Substitutions in a minibinder against a SprT-like protein

The target is a SprT-like domain-containing protein from Micrococcales.

Target sequence: MELGEAATTARRLMDEHGLGDWAFGFDRARTRAGLCDFRARRISLSEPLTLRHDAAQVRGTVLHEIAHALVGPGHRHDAVWRAAAVRLGADGEARLRGAPTVEGRWRATCPAGHVHHRHRRPARPVACGRCSRVFDVASLLTWTLDGRPAPMTERYERELALLLRAGVGVRDAGGSGGTRGTSRTSGRTSGRTSGRTSGRTSGWT

Starting binder sequence: NEEGEDTPEEFRQMAGIALDILQRLLEEFRKKKGKSFSELTKDDMLEFIREVRREAKQFSKSTARFIFRFLDELERQLRQ

The two are predicted to dock like this:
Amino acid sequence: MELGEAATTARRLMDEHGLGDWAFGFDRARTRAGLCDFRARRISLSEPLTLRHDAAQVRGTVLHEIAHALVGPGHRHDAVWRAAAVRLGADGEARLRGAPTVEGRWRATCPAGHVHHRHRRPARPVACGRCSRVFDVASLLTWTLDGRPAPMTERYERELALLLRAGVGVRDAGGSGGTRGTSRTSGRTSGRTSGRTSGRTSGWT
Amino acid sequence: NEEGEDTPEEFRQMAGIALDILQRLLEEFRKKKGKSFSELTKDDMLEFIREVRREAKQFSKSTARFIFRFLDELERQLRQ
Repeated sequence: MELGEAATTARRLMDEHGLGDWAFGFDRARTRAGLCDFRARRISLSEPLTLRHDAAQVRGTVLHEIAHALVGPGHRHDAVWRAAAVRLGADGEARLRGAPTVEGRWRATCPAGHVHHRHRRPARPVACGRCSRVFDVASLLTWTLDGRPAPMTERYERELALLLRAGVGVRDAGGSGGTRGTSRTSGRTSGRTSGRTSGRTSGWT
Repeated sequence: NEEGEDTPEEFRQMAGIALDILQRLLEEFRKKKGKSFSELTKDDMLEFIREVRREAKQFSKSTARFIFRFLDELERQLRQ
């Protein structure tokens, strides 16, 4: 939806529902479609998500945030909020289902070429779930930020170091499946592009 | 609030990740004690559990949660 049309829609709906003294604008959020800021008395829409959503999806997002504004803080998506949302003609769902999402800036490609995306720095090492249904260290994902190597957290690096250690098995020879694909630093910079696995954004705060 | 950081496939791996980490830590503990796995006593294993719990803040929140589940069950079995 064009941003000008979305702003006109949001302003009309806000005025219709008694929020004429509330501000409206856009923000840079990539995972939440809208925000209700009680302190600022402001409703905002994600610019990148709004550009990918149709008019019905934008209207649904605006009514969702209007419901928050009308019931006040401390309700999140409880029965009080849901009743208000239903009265407004929203579906009363806490999450926007099936709407287009934005790809995360964090990217990983597994050795088989499967592509993974996340919006935030990954908190822990994980393997490609498409390569193996169980954890397999040979399929460990290596993440980039905007296509470049980026530092991970200390906790991430500690867990990674433990997962990459060659070990004798717990059962005298070990041999958990976890040690099978152990490769030192390999799989890091290789494996760049493949199928995307994005978090489905429910979009609303 | 976003759940999209892990896919369902990645989430299914969390028990395997935590177990693999515990196996690595137990191997390090065993080497420090100078024992084979069959020589580790109940008191050795309780010491291991205490050490890992004390160090758990070094892991991600999700990894630590699964590690604690395994340690709680292991301690329960050791105290039977």

All structures and binding outcomes here are computed predictions, not measurements.

Do isoleucine in place of Asp20 and glutamate in place of Lys31 weaken the starting binder's hold on the target? No, the predicted interaction tightens greatly. Both sit in the binder's first helix. Ile20 rests against target Phe135 and Leu163, which aspartate only grazed, and Glu31 forms a salt bridge with target Arg165, where lysine had no stable partner. The binder shifts, and its Glu28 pairs with target Arg158. Either substitution could be responsible. This variant becomes the reference, the design on which others are built and judged.

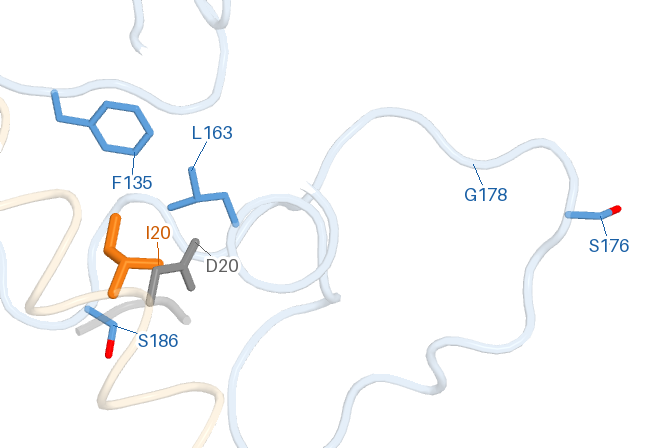
Isoleucine (orange) in place of binder Asp20 (gray), with target residues (blue) including Phe135 and Leu163. These views use one predicted model apiece and draw its polar contacts as dashes; a bond that most other predictions lack is treated as absent in the text.

Can glycine in place of Glu5 and lysine in place of Glu27 be regarded as beneficial? No, they are predicted to be detrimental. Binder loop position 5 loses its salt bridge with target Arg120, and first-helix position 27 loses faint contacts. Both changes remove negative charge, which may suit this arginine-rich surface poorly.

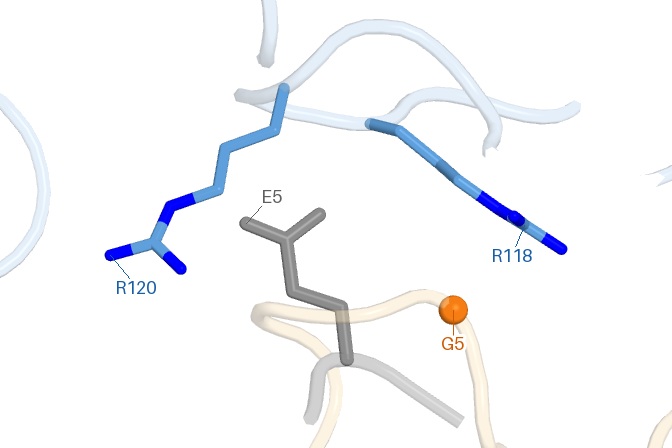
Glycine in place of binder Glu5, with target Arg118 and Arg120.

How do aspartate in place of Glu2, phenylalanine in place of Ile20 and arginine in place of Ile21 affect affinity? Predicted affinity falls sharply, and no reliable bound structure emerges. In the reference, binder Ile21 nestles against target Glu159, Leu162 and Leu163. Forcing a long, charged side chain against those leucines is a plausible cause, though the other substitutions may contribute.

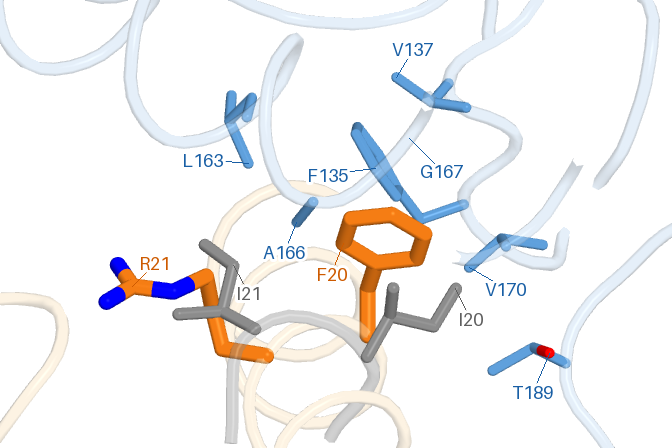
Phenylalanine and arginine in place of binder Ile20 and Ile21, with target Phe135, Leu163 and Ala166.

Are glutamate in place of Asp6 and arginine in place of Glu27 a good or bad idea for binding? A bad idea, as predicted binding drops. Binder loop position 6 keeps its salt bridge with target Arg124, while position 27 loses its light touch on target Val168 and Gly169. The binder moves, and its Arg24 leaves target Leu162. The added positive charge may be unwelcome.

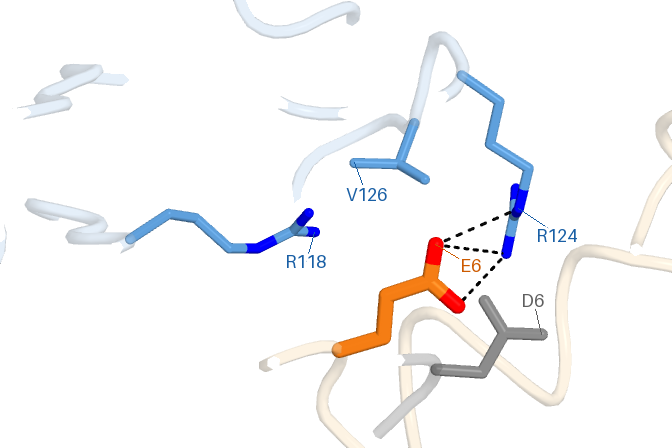
Glutamate in place of binder Asp6, with target Arg118, Arg124 and Val126.

Do aspartate in place of Glu3, phenylalanine in place of Leu19 and glutamine in place of Phe37 weaken the interaction? No, the modelled interaction is essentially unaffected. Binder loop position 3 only brushes the target with either side chain, and positions 19 and 37 make no lasting contact. The reference stands.

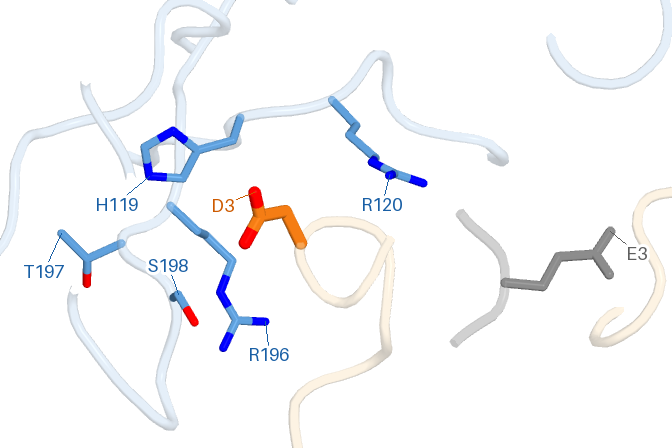
Aspartate in place of binder Glu3, with target His119 and Arg120 and the old binder overlaid on the new pose.

Can aspartate in place of Glu5, asparagine in place of Asp6 and leucine in place of Ser60 be considered helpful? No, they are predicted to be very harmful. Binder positions 5 and 6 lose their salt bridges with target Arg120 and Arg124. In the loop before the binder's third helix, Leu60 keeps a backbone hydrogen bond to target Glu159 but lacks serine's hydroxyl for the side-chain bond. Its new packing apparently cannot offset these polar losses.

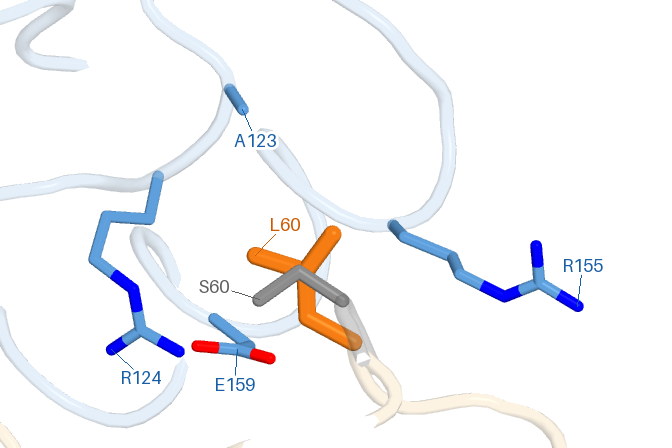
Leucine in place of binder Ser60, with target Arg124, Arg155 and Glu159.

What do aspartate in place of Glu2, glutamine in place of Leu19 and proline in place of Glu28 do to affinity? They have no discernible predicted effect, and the reference stays. Binder Asp2 trades contact with target Ala123 for a backbone hydrogen bond to Arg120, and position 19 remains uninvolved. Binder Pro28 gives up salt bridges with target Arg158 and Arg165, and proline usually strains a helix, so the contacts do not readily explain this tolerance.

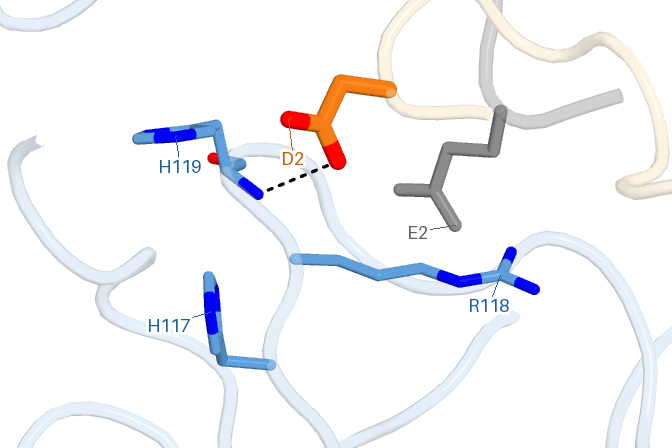
Aspartate in place of binder Glu2, with target His117, Arg118 and His119 and the old binder overlaid on the new pose.

Are glutamate in place of Asp6, aspartate in place of Ile20 and alanine in place of Arg24 a good or bad idea? A good idea, as predicted affinity rises. Binder Glu6 now only skims target Arg124, Asp20 lies against target Phe135 and Ala166, and Ala24 retains contact with target Leu162 and Arg165. Removing a positive charge beside Arg165 may relieve repulsion, although that change is not tested alone. This variant becomes the reference, with all three substitutions.

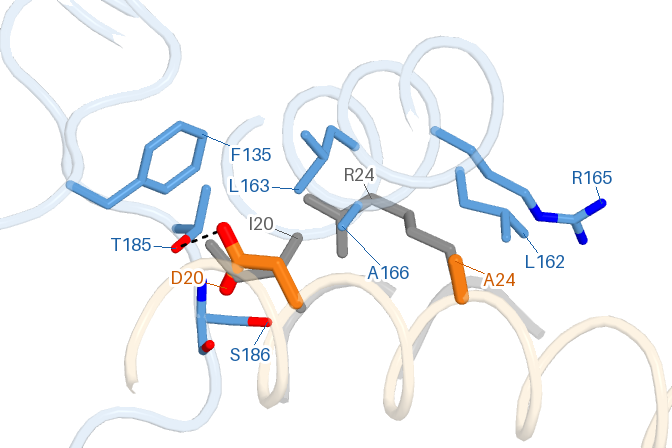
Aspartate and alanine in place of binder Ile20 and Arg24, with target Phe135, Leu162, Arg165 and Ala166.

Do glutamine in place of Glu10, alanine in place of Phe11 and alanine in place of Ile21 weaken the interaction? Yes, it is predicted to weaken greatly, and the binder cannot be placed reliably. These first-helix changes remove the charge that paired with target Arg118 and Arg124 and the bulk that covered target Leu162 and Leu163. Binder Phe11 had no stable target contact but might support the fold.

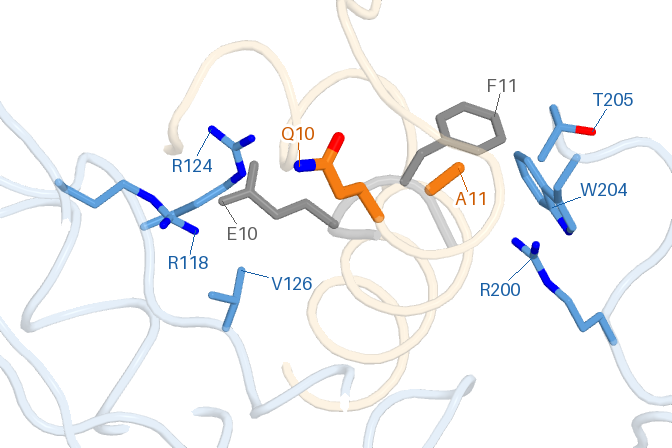
Glutamine and alanine in place of binder Glu10 and Phe11, overlaid on the earlier pose, with target Arg118, Arg124 and Val126.

Can lysine in place of Arg12 and phenylalanine in place of Gln58 be regarded as beneficial? No, they are predicted to be strongly detrimental. Binder position 12 stays positive near target Arg133. In the binder's second helix, Phe58 makes a backbone hydrogen bond to target Arg155 but loses glutamine's hydrogen bond and packing with Arg158, which seems the likelier cost.

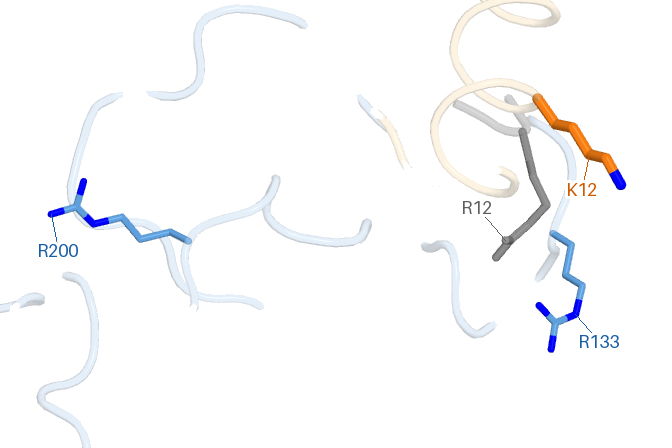
Lysine in place of binder Arg12, with target Arg133 and Arg200.

How do leucine in place of Glu3 and leucine in place of Arg12 affect affinity? Computed affinity decreases. Binder Leu12 replaces a like-charge encounter with packing against target Arg133 and Val134, while Leu3 loses target Ala123. As the binder shifts, its Glu10 leaves target Arg118 and its Gln13 moves from target Ala127 to other backbone partners, perhaps outweighing the local gain.

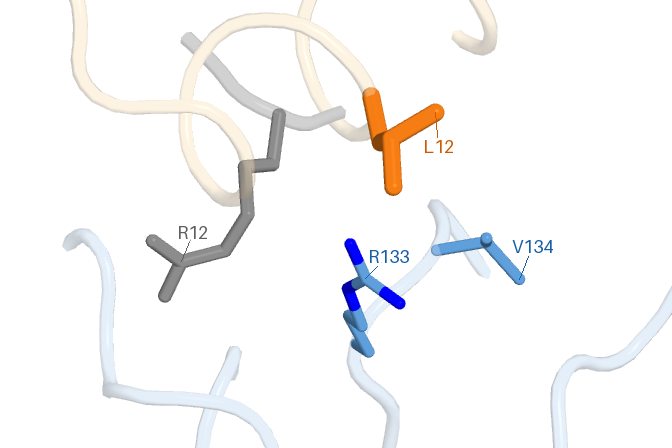
Leucine in place of binder Arg12, with target Arg133 and Val134 and the old binder overlaid on the new pose.

Are alanine in place of Gln13 and isoleucine in place of Glu31 good or bad for binding? Bad, as predicted binding drops steeply, leaving no dependable model of the complex. Alanine cannot reproduce glutamine's hydrogen bond to the backbone of target Ala127, and isoleucine cannot form a salt bridge with target Arg165. The first helix probably loses widely spaced anchors.

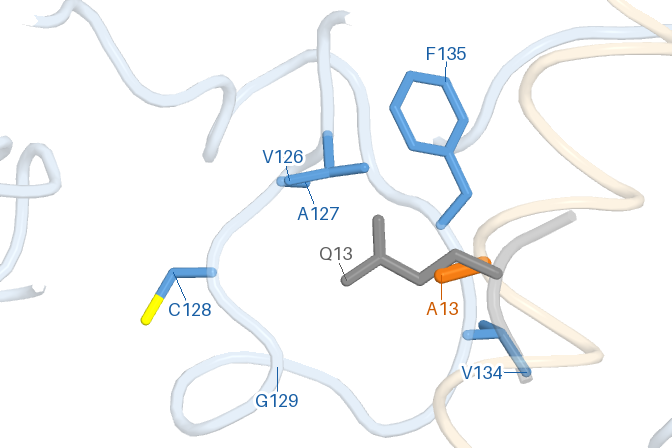
Alanine in place of binder Gln13, overlaid on the earlier pose, with target Ala127 and Phe135.

Do threonine in place of Phe11, asparagine in place of Asp20 and tryptophan in place of Glu28 weaken the interaction? Yes, the modelled interaction is much weaker. Binder Asn20 keeps aspartate's neighbours, and Trp28 exchanges the salt bridge with target Arg158 for contact with Trp204. Losing that bridge was tolerated with proline, so tryptophan's bulk, the combined loss of negative charge or an effect of Thr11 on the binder's fold may matter more.

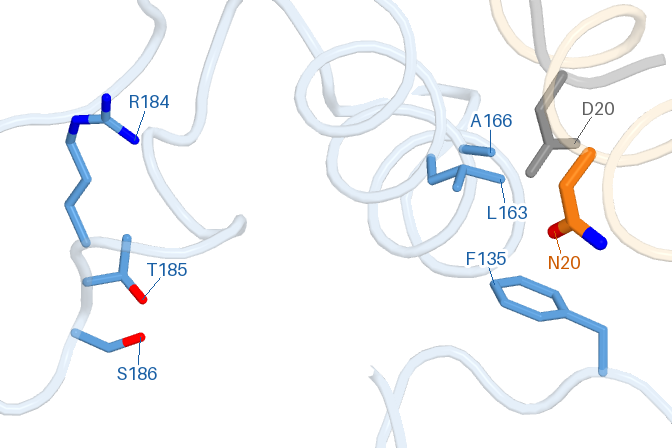
Asparagine in place of binder Asp20, with target Phe135, Leu163 and Ala166.

Can tyrosine in place of Glu5 and serine in place of Glu31 be counted as an improvement? No, they are expected to harm binding greatly. Binder position 5 has no stable contact before or after, whereas Ser31 loses the salt bridge with target Arg165, making it the likelier cause. The shifted binder also loses contacts with target Arg118 and Ala127.

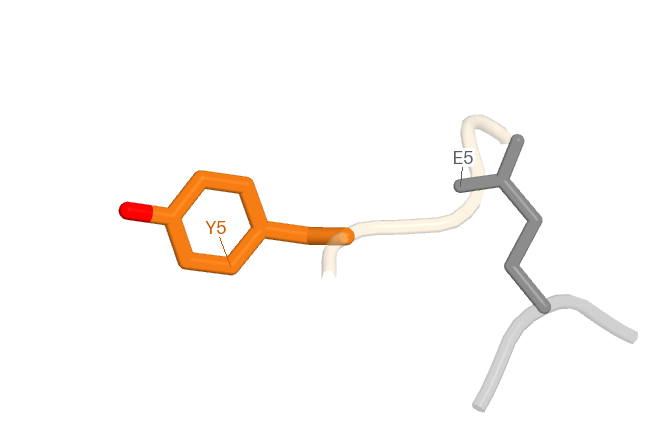
Tyrosine in place of binder Glu5, with the old binder overlaid on the new pose and no target residue near enough to draw.

What do glutamate in place of Ile17 and glutamine in place of Arg69 do to affinity? Predicted affinity decreases sharply. Binder Ile17 sat among target Val126, Phe135 and Leu163. Glutamate reaches target Arg124 for a salt bridge, but brings a charge into this hydrophobic patch and near target Glu159, probably at greater cost. Position 69, in the binder's third helix, stays out of contact.

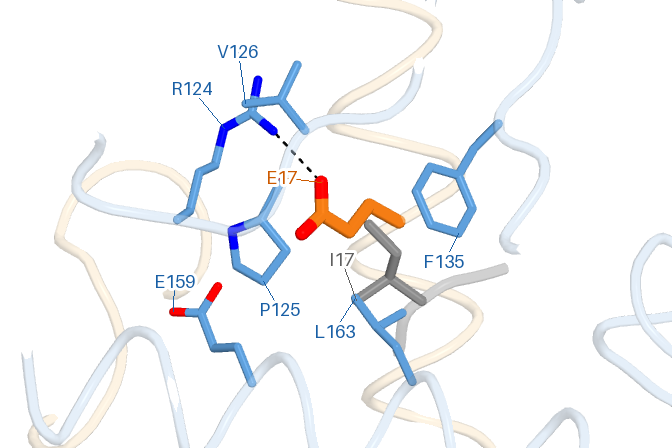
Glutamate in place of binder Ile17, with target Arg124, Phe135, Glu159 and Leu163.

Are methionine in place of Gln23 and aspartate in place of Gln58 a good or bad idea? A bad idea, as modelled binding drops. Binder position 23 loses only glancing contacts. Asp58, despite its complementary charge, loses the hydrogen bond and packing with target Arg158, suggesting that the shorter side chain lacks the reach.

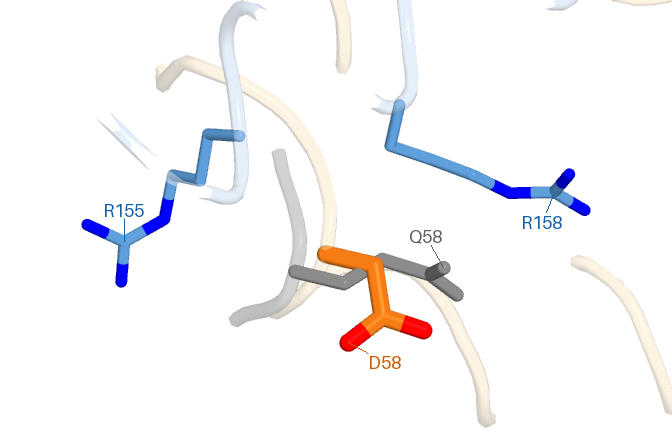
Aspartate in place of binder Gln58, with target Arg155 and Arg158.

Which design comes out best overall? It is the reference carrying glutamate in place of Asp6, alanine in place of Arg24 and glutamate in place of Lys31, with Asp20 as at the start. It is predicted to bind far better than the starting binder.

Its sequence: NEEGEETPEEFRQMAGIALDILQALLEEFREKKGKSFSELTKDDMLEFIREVRREAKQFSKSTARFIFRFLDELERQLRQ

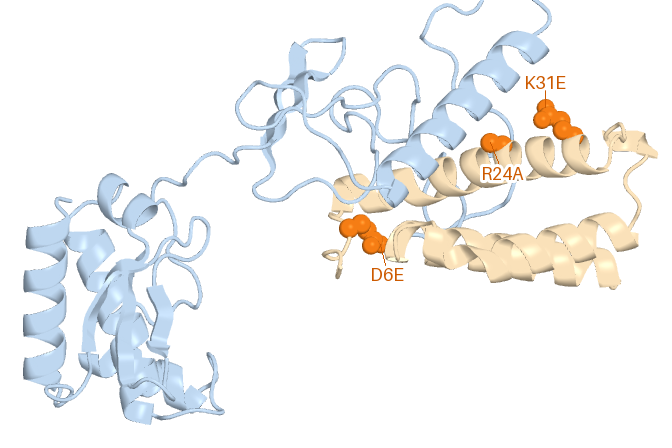
The final complex, with the target pale blue, the binder pale orange and side chains that differ from the start as orange spheres.

What does this target want from a binder? The predictions favor a hydrophobic centre flanked by acidic residues, though individual roles are inferred from combined substitutions. Binder Ile17 and Ile21 cover the target patch of Val126, Phe135, Leu162 and Leu163. On one side, binder Glu10 pairs with target Arg118 and Arg124. On the other, binder Glu31 pairs with target Arg165, with a small, neutral Ala24 nearby. Position 20 need not be hydrophobic.

The predictions also favor polar side chains of suitable reach: binder Gln13 for the backbone of target Ala127, Gln58 for target Arg158, and Ser60 for target Glu159. They disfavor charge at binder positions 17 and 21, a small residue at 21, positive charge at 27, and loss of the glutamate at 10 or 31.